Scientist: An arginine juts from a helix of our target, an alphaproteobacterial DUF1508 domain-containing protein, between a patch of alanines and a proline-bearing loop.

The target sequence is MSREAIRPYLISKDDDGNFRLTVRETRYNSQGYPLVTSHMQEETFKSAAAVRTFARDVFKAEPGQYDQTKSRS

The starting minibinder, our first baseline, is SMSEEELADYIDEIFEEIEDIIAELRKRDPSKEVEDLYEFFISLEKAFVTGAIPLEEIAGIAENLRNLLAEKLDEYEKNQ

Backbone model:
Amino acid sequence: MSREAIRPYLISKDDDGNFRLTVRETRYNSQGYPLVTSHMQEETFKSAAAVRTFARDVFKAEPGQYDQTKSRS
Amino acid sequence: SMSEEELADYIDEIFEEIEDIIAELRKRDPSKEVEDLYEFFISLEKAFVTGAIPLEEIAGIAENLRNLLAEKLDEYEKNQ
């Protein structure tokens, strides 16, 4: 039985309509518990497609490594 | 007809669907064909981001790609 890992690239839309990329890193302590840190990138984007393009170019993102949430709109 | 903003949102939703399907297809079929479809998708996203192609045309291409990918995935599900 496999466990779902947290996807490293979170795409979100802020209240101003801008898309943001948050890079999430998962590490495991010596007891096997996950430790997640999140780093929202300074860049803003006009579309989720632009976020994915940036992530592919800068972080070598692969298909299936994205989560997407929507802000209140 | 849709406003430009509505059409762009629609295209982004299709792209999200395509991304999910490609992720699954690559697990089941790590072939040249699937990789070529992924590269085509990347090029289509770049055309959308840069405005190189009118949004209505991108939407039509994206719908066709999603449908093709969904059909391919269905074929693998039936063969399991």

Colleague: That arginine is R52. Every structure and binding outcome here is computed, and none is measured.

Scientist: Binder E45, on helix 2, lies against target A49 and forms salt bridges with R52 and R56. What is expected of E45I?

Colleague: Binding is likely much impaired. Isoleucine still meets target A49 but cannot pair with arginines, probably a costly loss. Binder E19 bridges to R52 instead, leaving its hold on the target loop.

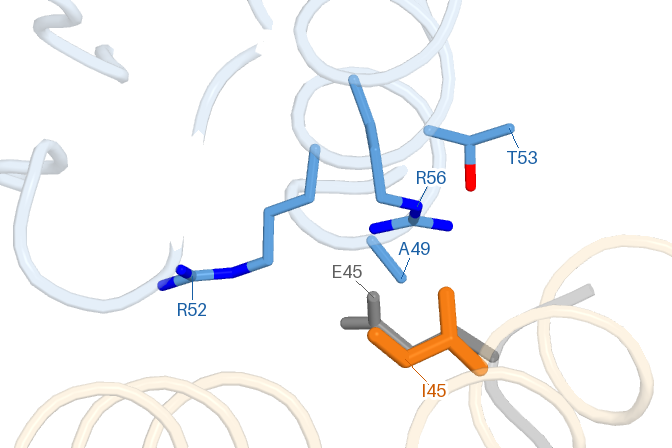
E45I near target A49, R52 and R56, with the old side chain gray, the new orange and target residues blue. Dashes in these pictures mark polar contacts in a single prediction; some don't hold up in repeat predictions, and the text doesn't count them.

Scientist: Binder E16, on helix 1, rests on target Q68. Does E16T retain, exceed or fall short of baseline binding?

Colleague: It is predicted to exceed it, and becomes the baseline. Threonine hydrogen-bonds to target R52 and Q68, while binder E19 settles against R52. A short hydroxyl side chain seems to suit this polar spot.

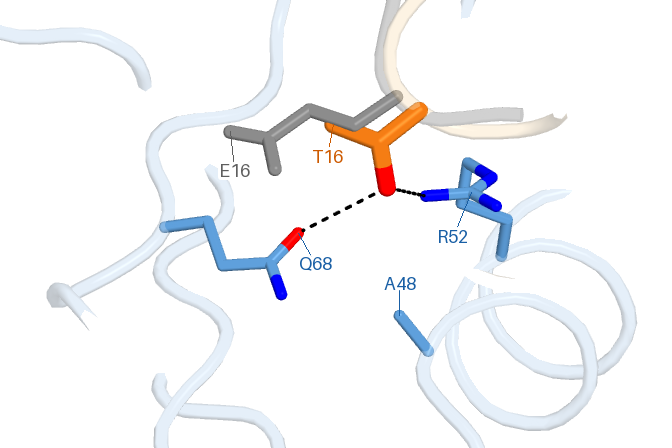
E16T with target A48, R52 and Q68.

Scientist: Binder V49, on helix 2, covers target A49 and A50. Does V49A favour complex formation?

Colleague: The prediction disfavours it. Alanine reaches only target A50, presumably leaving the small hydrophobic patch underfilled.

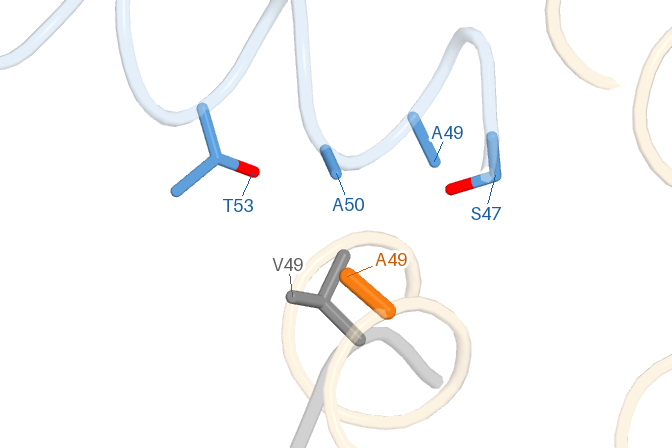
V49A beside target A49 and A50.

Scientist: Binder D12 touches target S47 and A48 and hydrogen-bonds to the backbone of A48 and A49. Binder F48 touches target A49, and E45 holds the arginines. What about D12G/E45Q/F48L?

Colleague: Expected binding drops sharply, and no reliable docking emerges. Removing two carboxylates could explain it, but the three mutations cannot be separated.

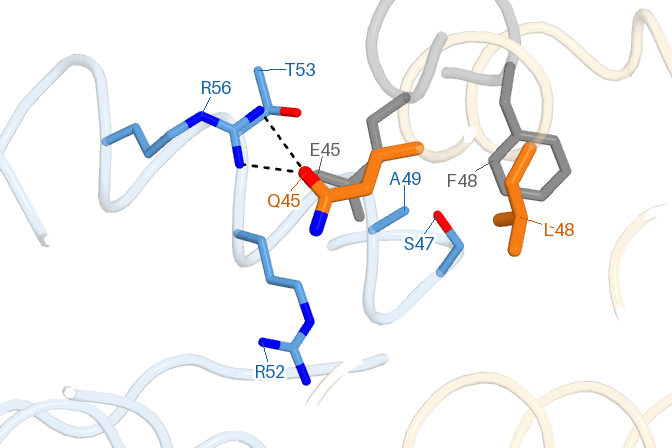
E45Q/F48L near target A49, R52 and R56.

Scientist: Binder E19 contacts target R52 and Y66 and hydrogen-bonds to the G64 backbone. Binder I42 meets target R56, and K46 grazes T53. Does E19K/I42M/K46R match the baseline?

Colleague: It falls far short in the prediction, with its placement uncertain. Lysine near the target's arginines might be repelled, though nothing isolates that effect.

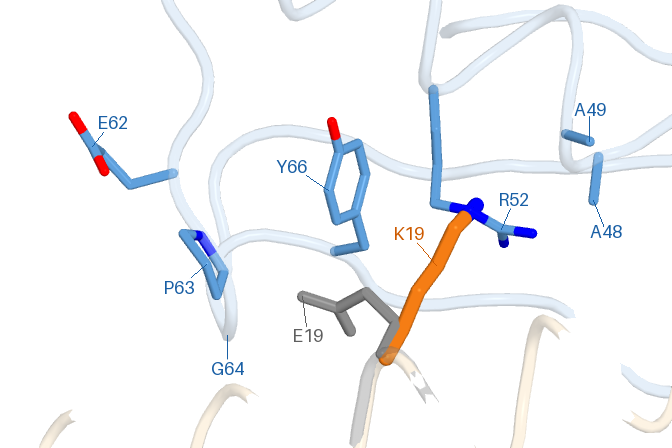
E19K, laid onto the baseline pose, near target R52, G64 and Y66.

Scientist: Binder A8 and D20 have no lasting contacts, while D12 sits at the start of the target helix. Is A8Y/D12E/D20E favoured?

Colleague: Predicted formation is about unchanged, so the baseline stays. Binder Y8 reaches target S47, E20 stays free, and E12 keeps both backbone hydrogen bonds. Either acid can plausibly cap the exposed amides at a helix's start.

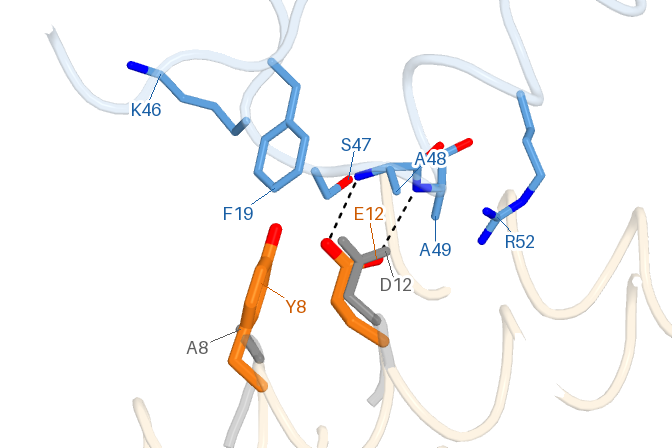
A8Y/D12E near target S47, A48 and A49.

Scientist: Binder F15 brushes target A49 and R52. How should D12S/F15P/V49A fare, also changing that cap and the valine over the alanines?

Colleague: Likely far worse. Binder S12 shifts to target F19 and Q68, P15 meets R52, and the new alanine loses contact. The cap is gone, and proline may distort helix 1, but neither can be blamed alone.

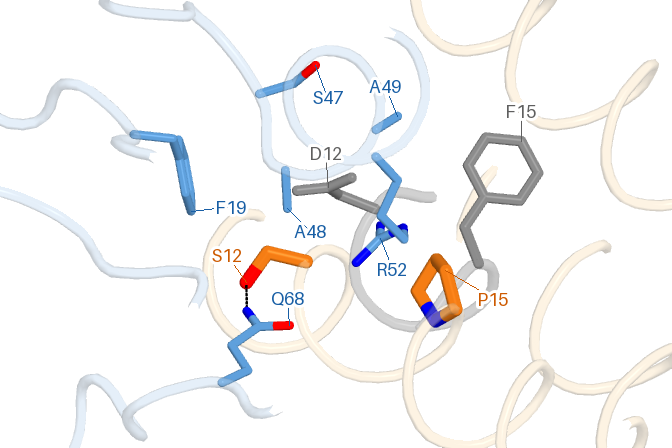
D12S/F15P near target F19, R52 and Q68.

Scientist: Binder T16 bonds to target R52 and Q68, Y38 leans on P63, and D12 caps the helix. Does D12T/T16H/Y38F retain binding?

Colleague: It is modelled well below the baseline. Binder H16 contacts target R52, D67 and Q68, and F38 keeps P63. However, T12 loses the capping bonds and E45 loses its bridge to target R52, which may outweigh the added contacts.

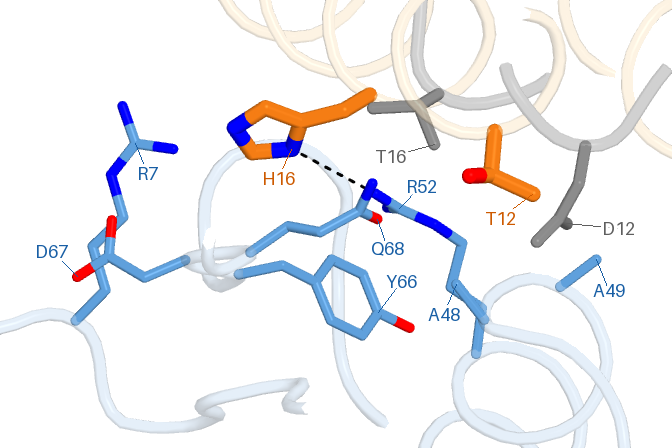
D12T/T16H near target A48, R52, D67 and Q68.

Scientist: Binder F41 skims target R52 and R56, F15 skims A49 and R52, and V49 covers the alanines. Is F15Y/F41L/V49I favoured?

Colleague: It is strongly disfavoured in the prediction. Binder Y15 meets target A49, I49 keeps both alanines, and L41 loses contact. Binder E19 trades target G64 for R56, hinting at a shifted fit with no single identifiable cause.

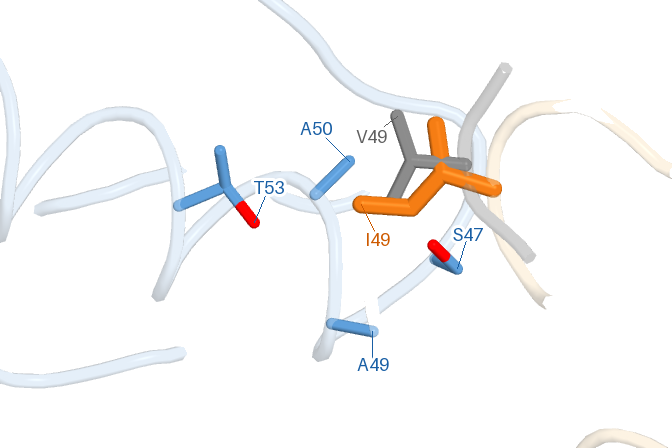
V49I beside target A49 and A50.

Scientist: Binder A23, on helix 1, touches target P63. What is the outlook for A23S?

Colleague: Binding is likely comparable, and it isn't kept. Serine holds P63 and adds a hydrogen bond to the target G64 backbone, which perhaps only replaces one to water.

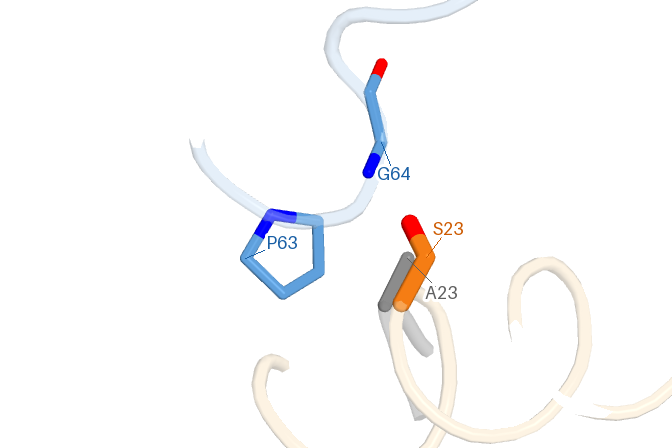
A23S beside target P63 and G64.

Scientist: Binder F41 sits at the fringe of both target arginines. Where does F41Y alone stand?

Colleague: Far short of the baseline, as computed. Tyrosine barely reaches them either, so its own contacts don't explain this. Binder E19 again swaps target G64 for R56, and D12 leaves S47, suggesting the hydroxyl disturbs the fit indirectly.

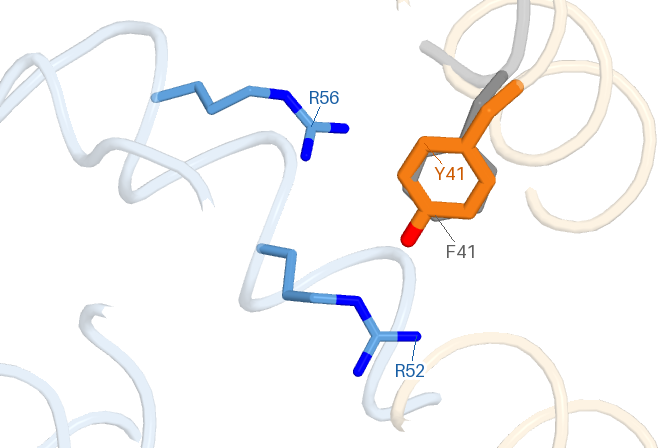
F41Y near target R52 and R56.

Scientist: Back at binder E45, which bridges those arginines, does E45D favour the complex?

Colleague: The prediction goes heavily against it and yields no trustworthy arrangement. The charge remains, but a side chain one carbon shorter may make pairing awkward.

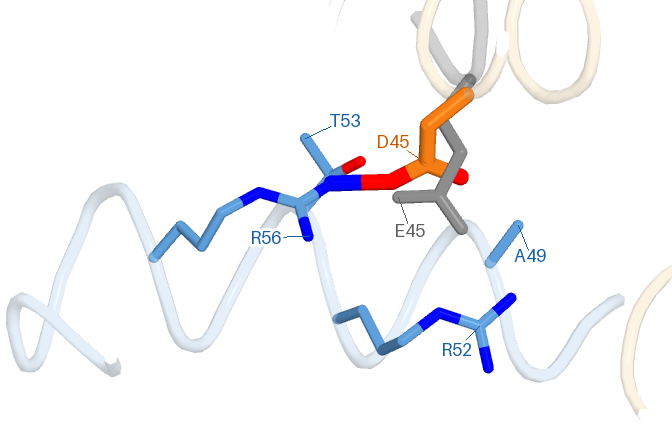
E45D near target A49, R52 and R56.

Scientist: What is expected from F15M, given that binder F15 only brushes target A49 and R52?

Colleague: Probably similar binding, leaving the baseline in place. Methionine grazes target R52, and binder E45 now also rests against that arginine. The ring appears dispensable.

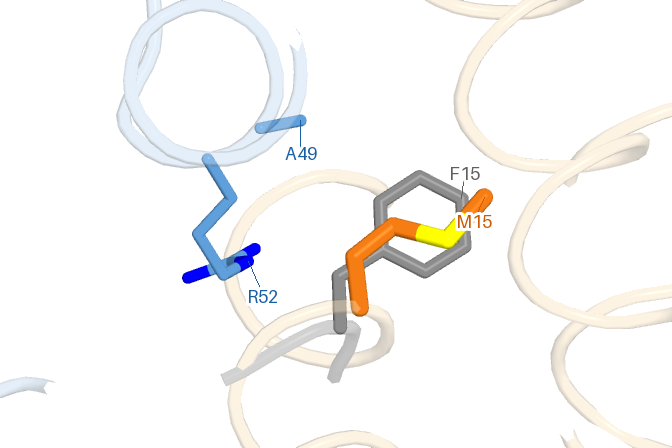
F15M near target A49 and R52.

Scientist: Binder E17, on helix 1, has no stable target contact. Does E17Q retain binding?

Colleague: It is predicted to, without displacing the baseline. Glutamine makes no contact either, so this charge probably matters little.

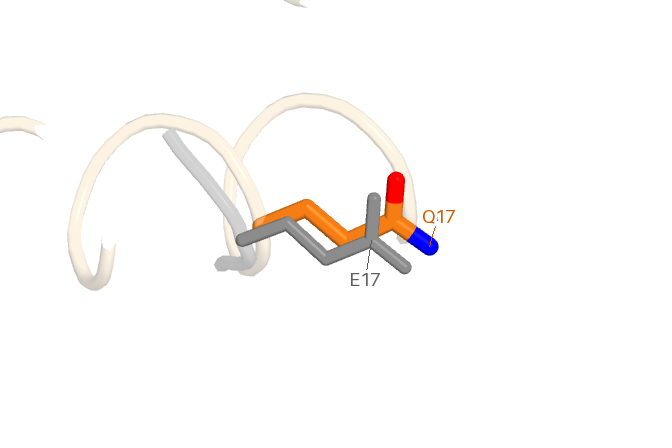
E17Q, with no target residue close enough to draw.

Scientist: Is formation favoured by E45A, at the binder glutamate touching target A49, R52 and R56?

Colleague: It is markedly disfavoured in the model. Alanine barely reaches target T53 and R56, and binder E19 abandons G64 for R56. A neighbouring acid apparently cannot stand in for this glutamate.

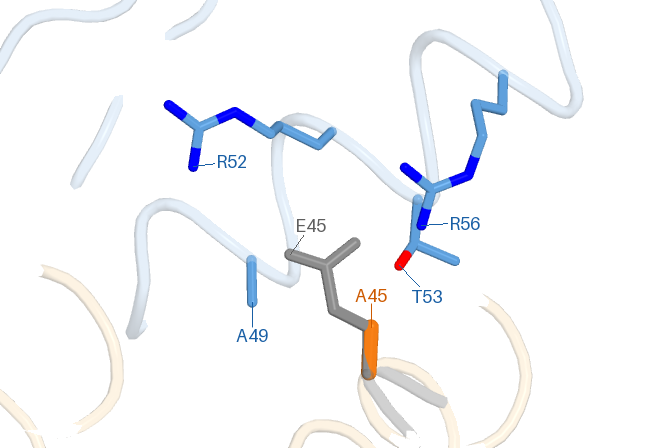
E45A near target R52, T53 and R56.

Scientist: How about E19L/E45D/K46L, changing the binder's link to target G64, its arginine bridge and its light touch on T53?

Colleague: Binding is likely much weaker. Binder D45 does bridge both arginines here, L46 grazes T53, and L19 meets P63 and Y66 without the G64 bond. Binder D12 slips off target S47 and A48, so aspartate may reach the arginines only at a cost elsewhere, though the leucines could contribute.

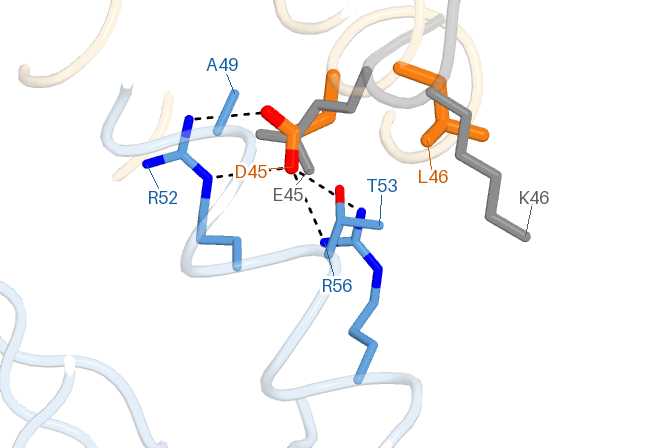
E45D/K46L near target R52, T53 and R56.

Scientist: Binder D12 bonds to the backbone of target A48 and A49. Does D12Y exceed the baseline?

Colleague: Its predicted binding falls far short. Tyrosine spreads over target A48, A49, R52 and Q68, hydrogen-bonding to the last two. The cap and binder E19's bond to G64 vanish, and broader contact seemingly cannot repay that.

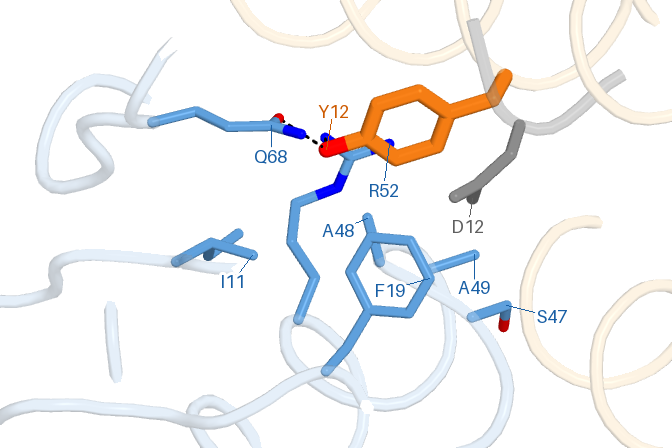
D12Y near target A48, A49, R52 and Q68.

Scientist: Binder R26 forms a salt bridge with target E62 and touches P63, I42 meets R56, and I58 on helix 3 has no steady contact. Is R26V/I42V/I58L favoured?

Colleague: The prediction favours it, and it becomes the baseline. Binder V26 keeps target P63 without the salt bridge, V42 keeps R56, and L58 stays clear. The contacts don't explain the gain or single out a mutation.

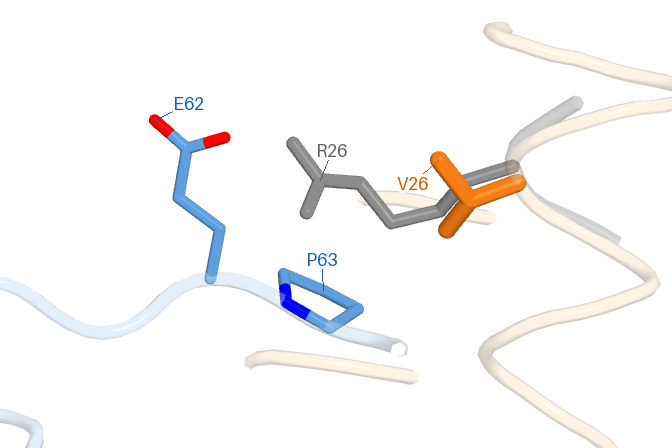
R26V beside target E62 and P63.

Scientist: Which design is best overall?

Colleague: That one, carrying E16T/R26V/I42V/I58L. It is predicted to bind better than the start, with a confidently modelled interface.

Its sequence is SMSEEELADYIDEIFTEIEDIIAELVKRDPSKEVEDLYEFFVSLEKAFVTGAIPLEELAGIAENLRNLLAEKLDEYEKNQ

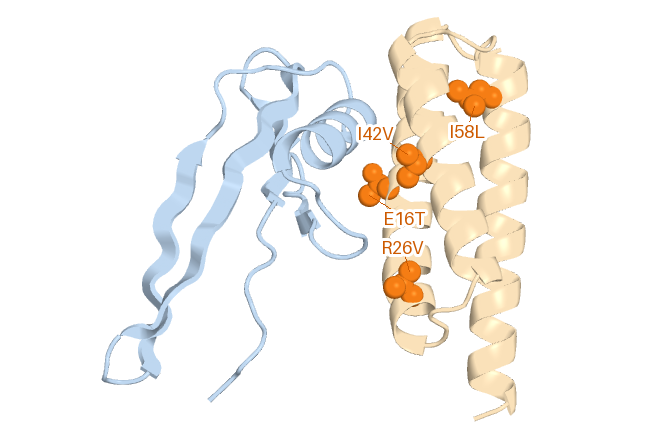
The final complex, with the target pale blue, the binder pale orange and side chains differing from the start as orange spheres.

Scientist: What does this target want from a binder?

Colleague: The predictions favour three polar anchors on the binder: glutamate at 45 for target R52 and R56, an acid at 12 to cap the target helix, and E19 reaching the G64 backbone, though 19 is never varied alone. Threonine is favoured at 16, although its hydrogen bonds aren't among the final design's steady contacts.

Around these, binder F48 and V49 cover the target's alanine patch, V26 and Y38 meet P63, and V42 meets R56. The predictions argue against shortening or neutralising binder E45, shrinking V49, or putting tyrosine at 12 or 41. They favour preserving the anchors' geometry over simply adding contacts.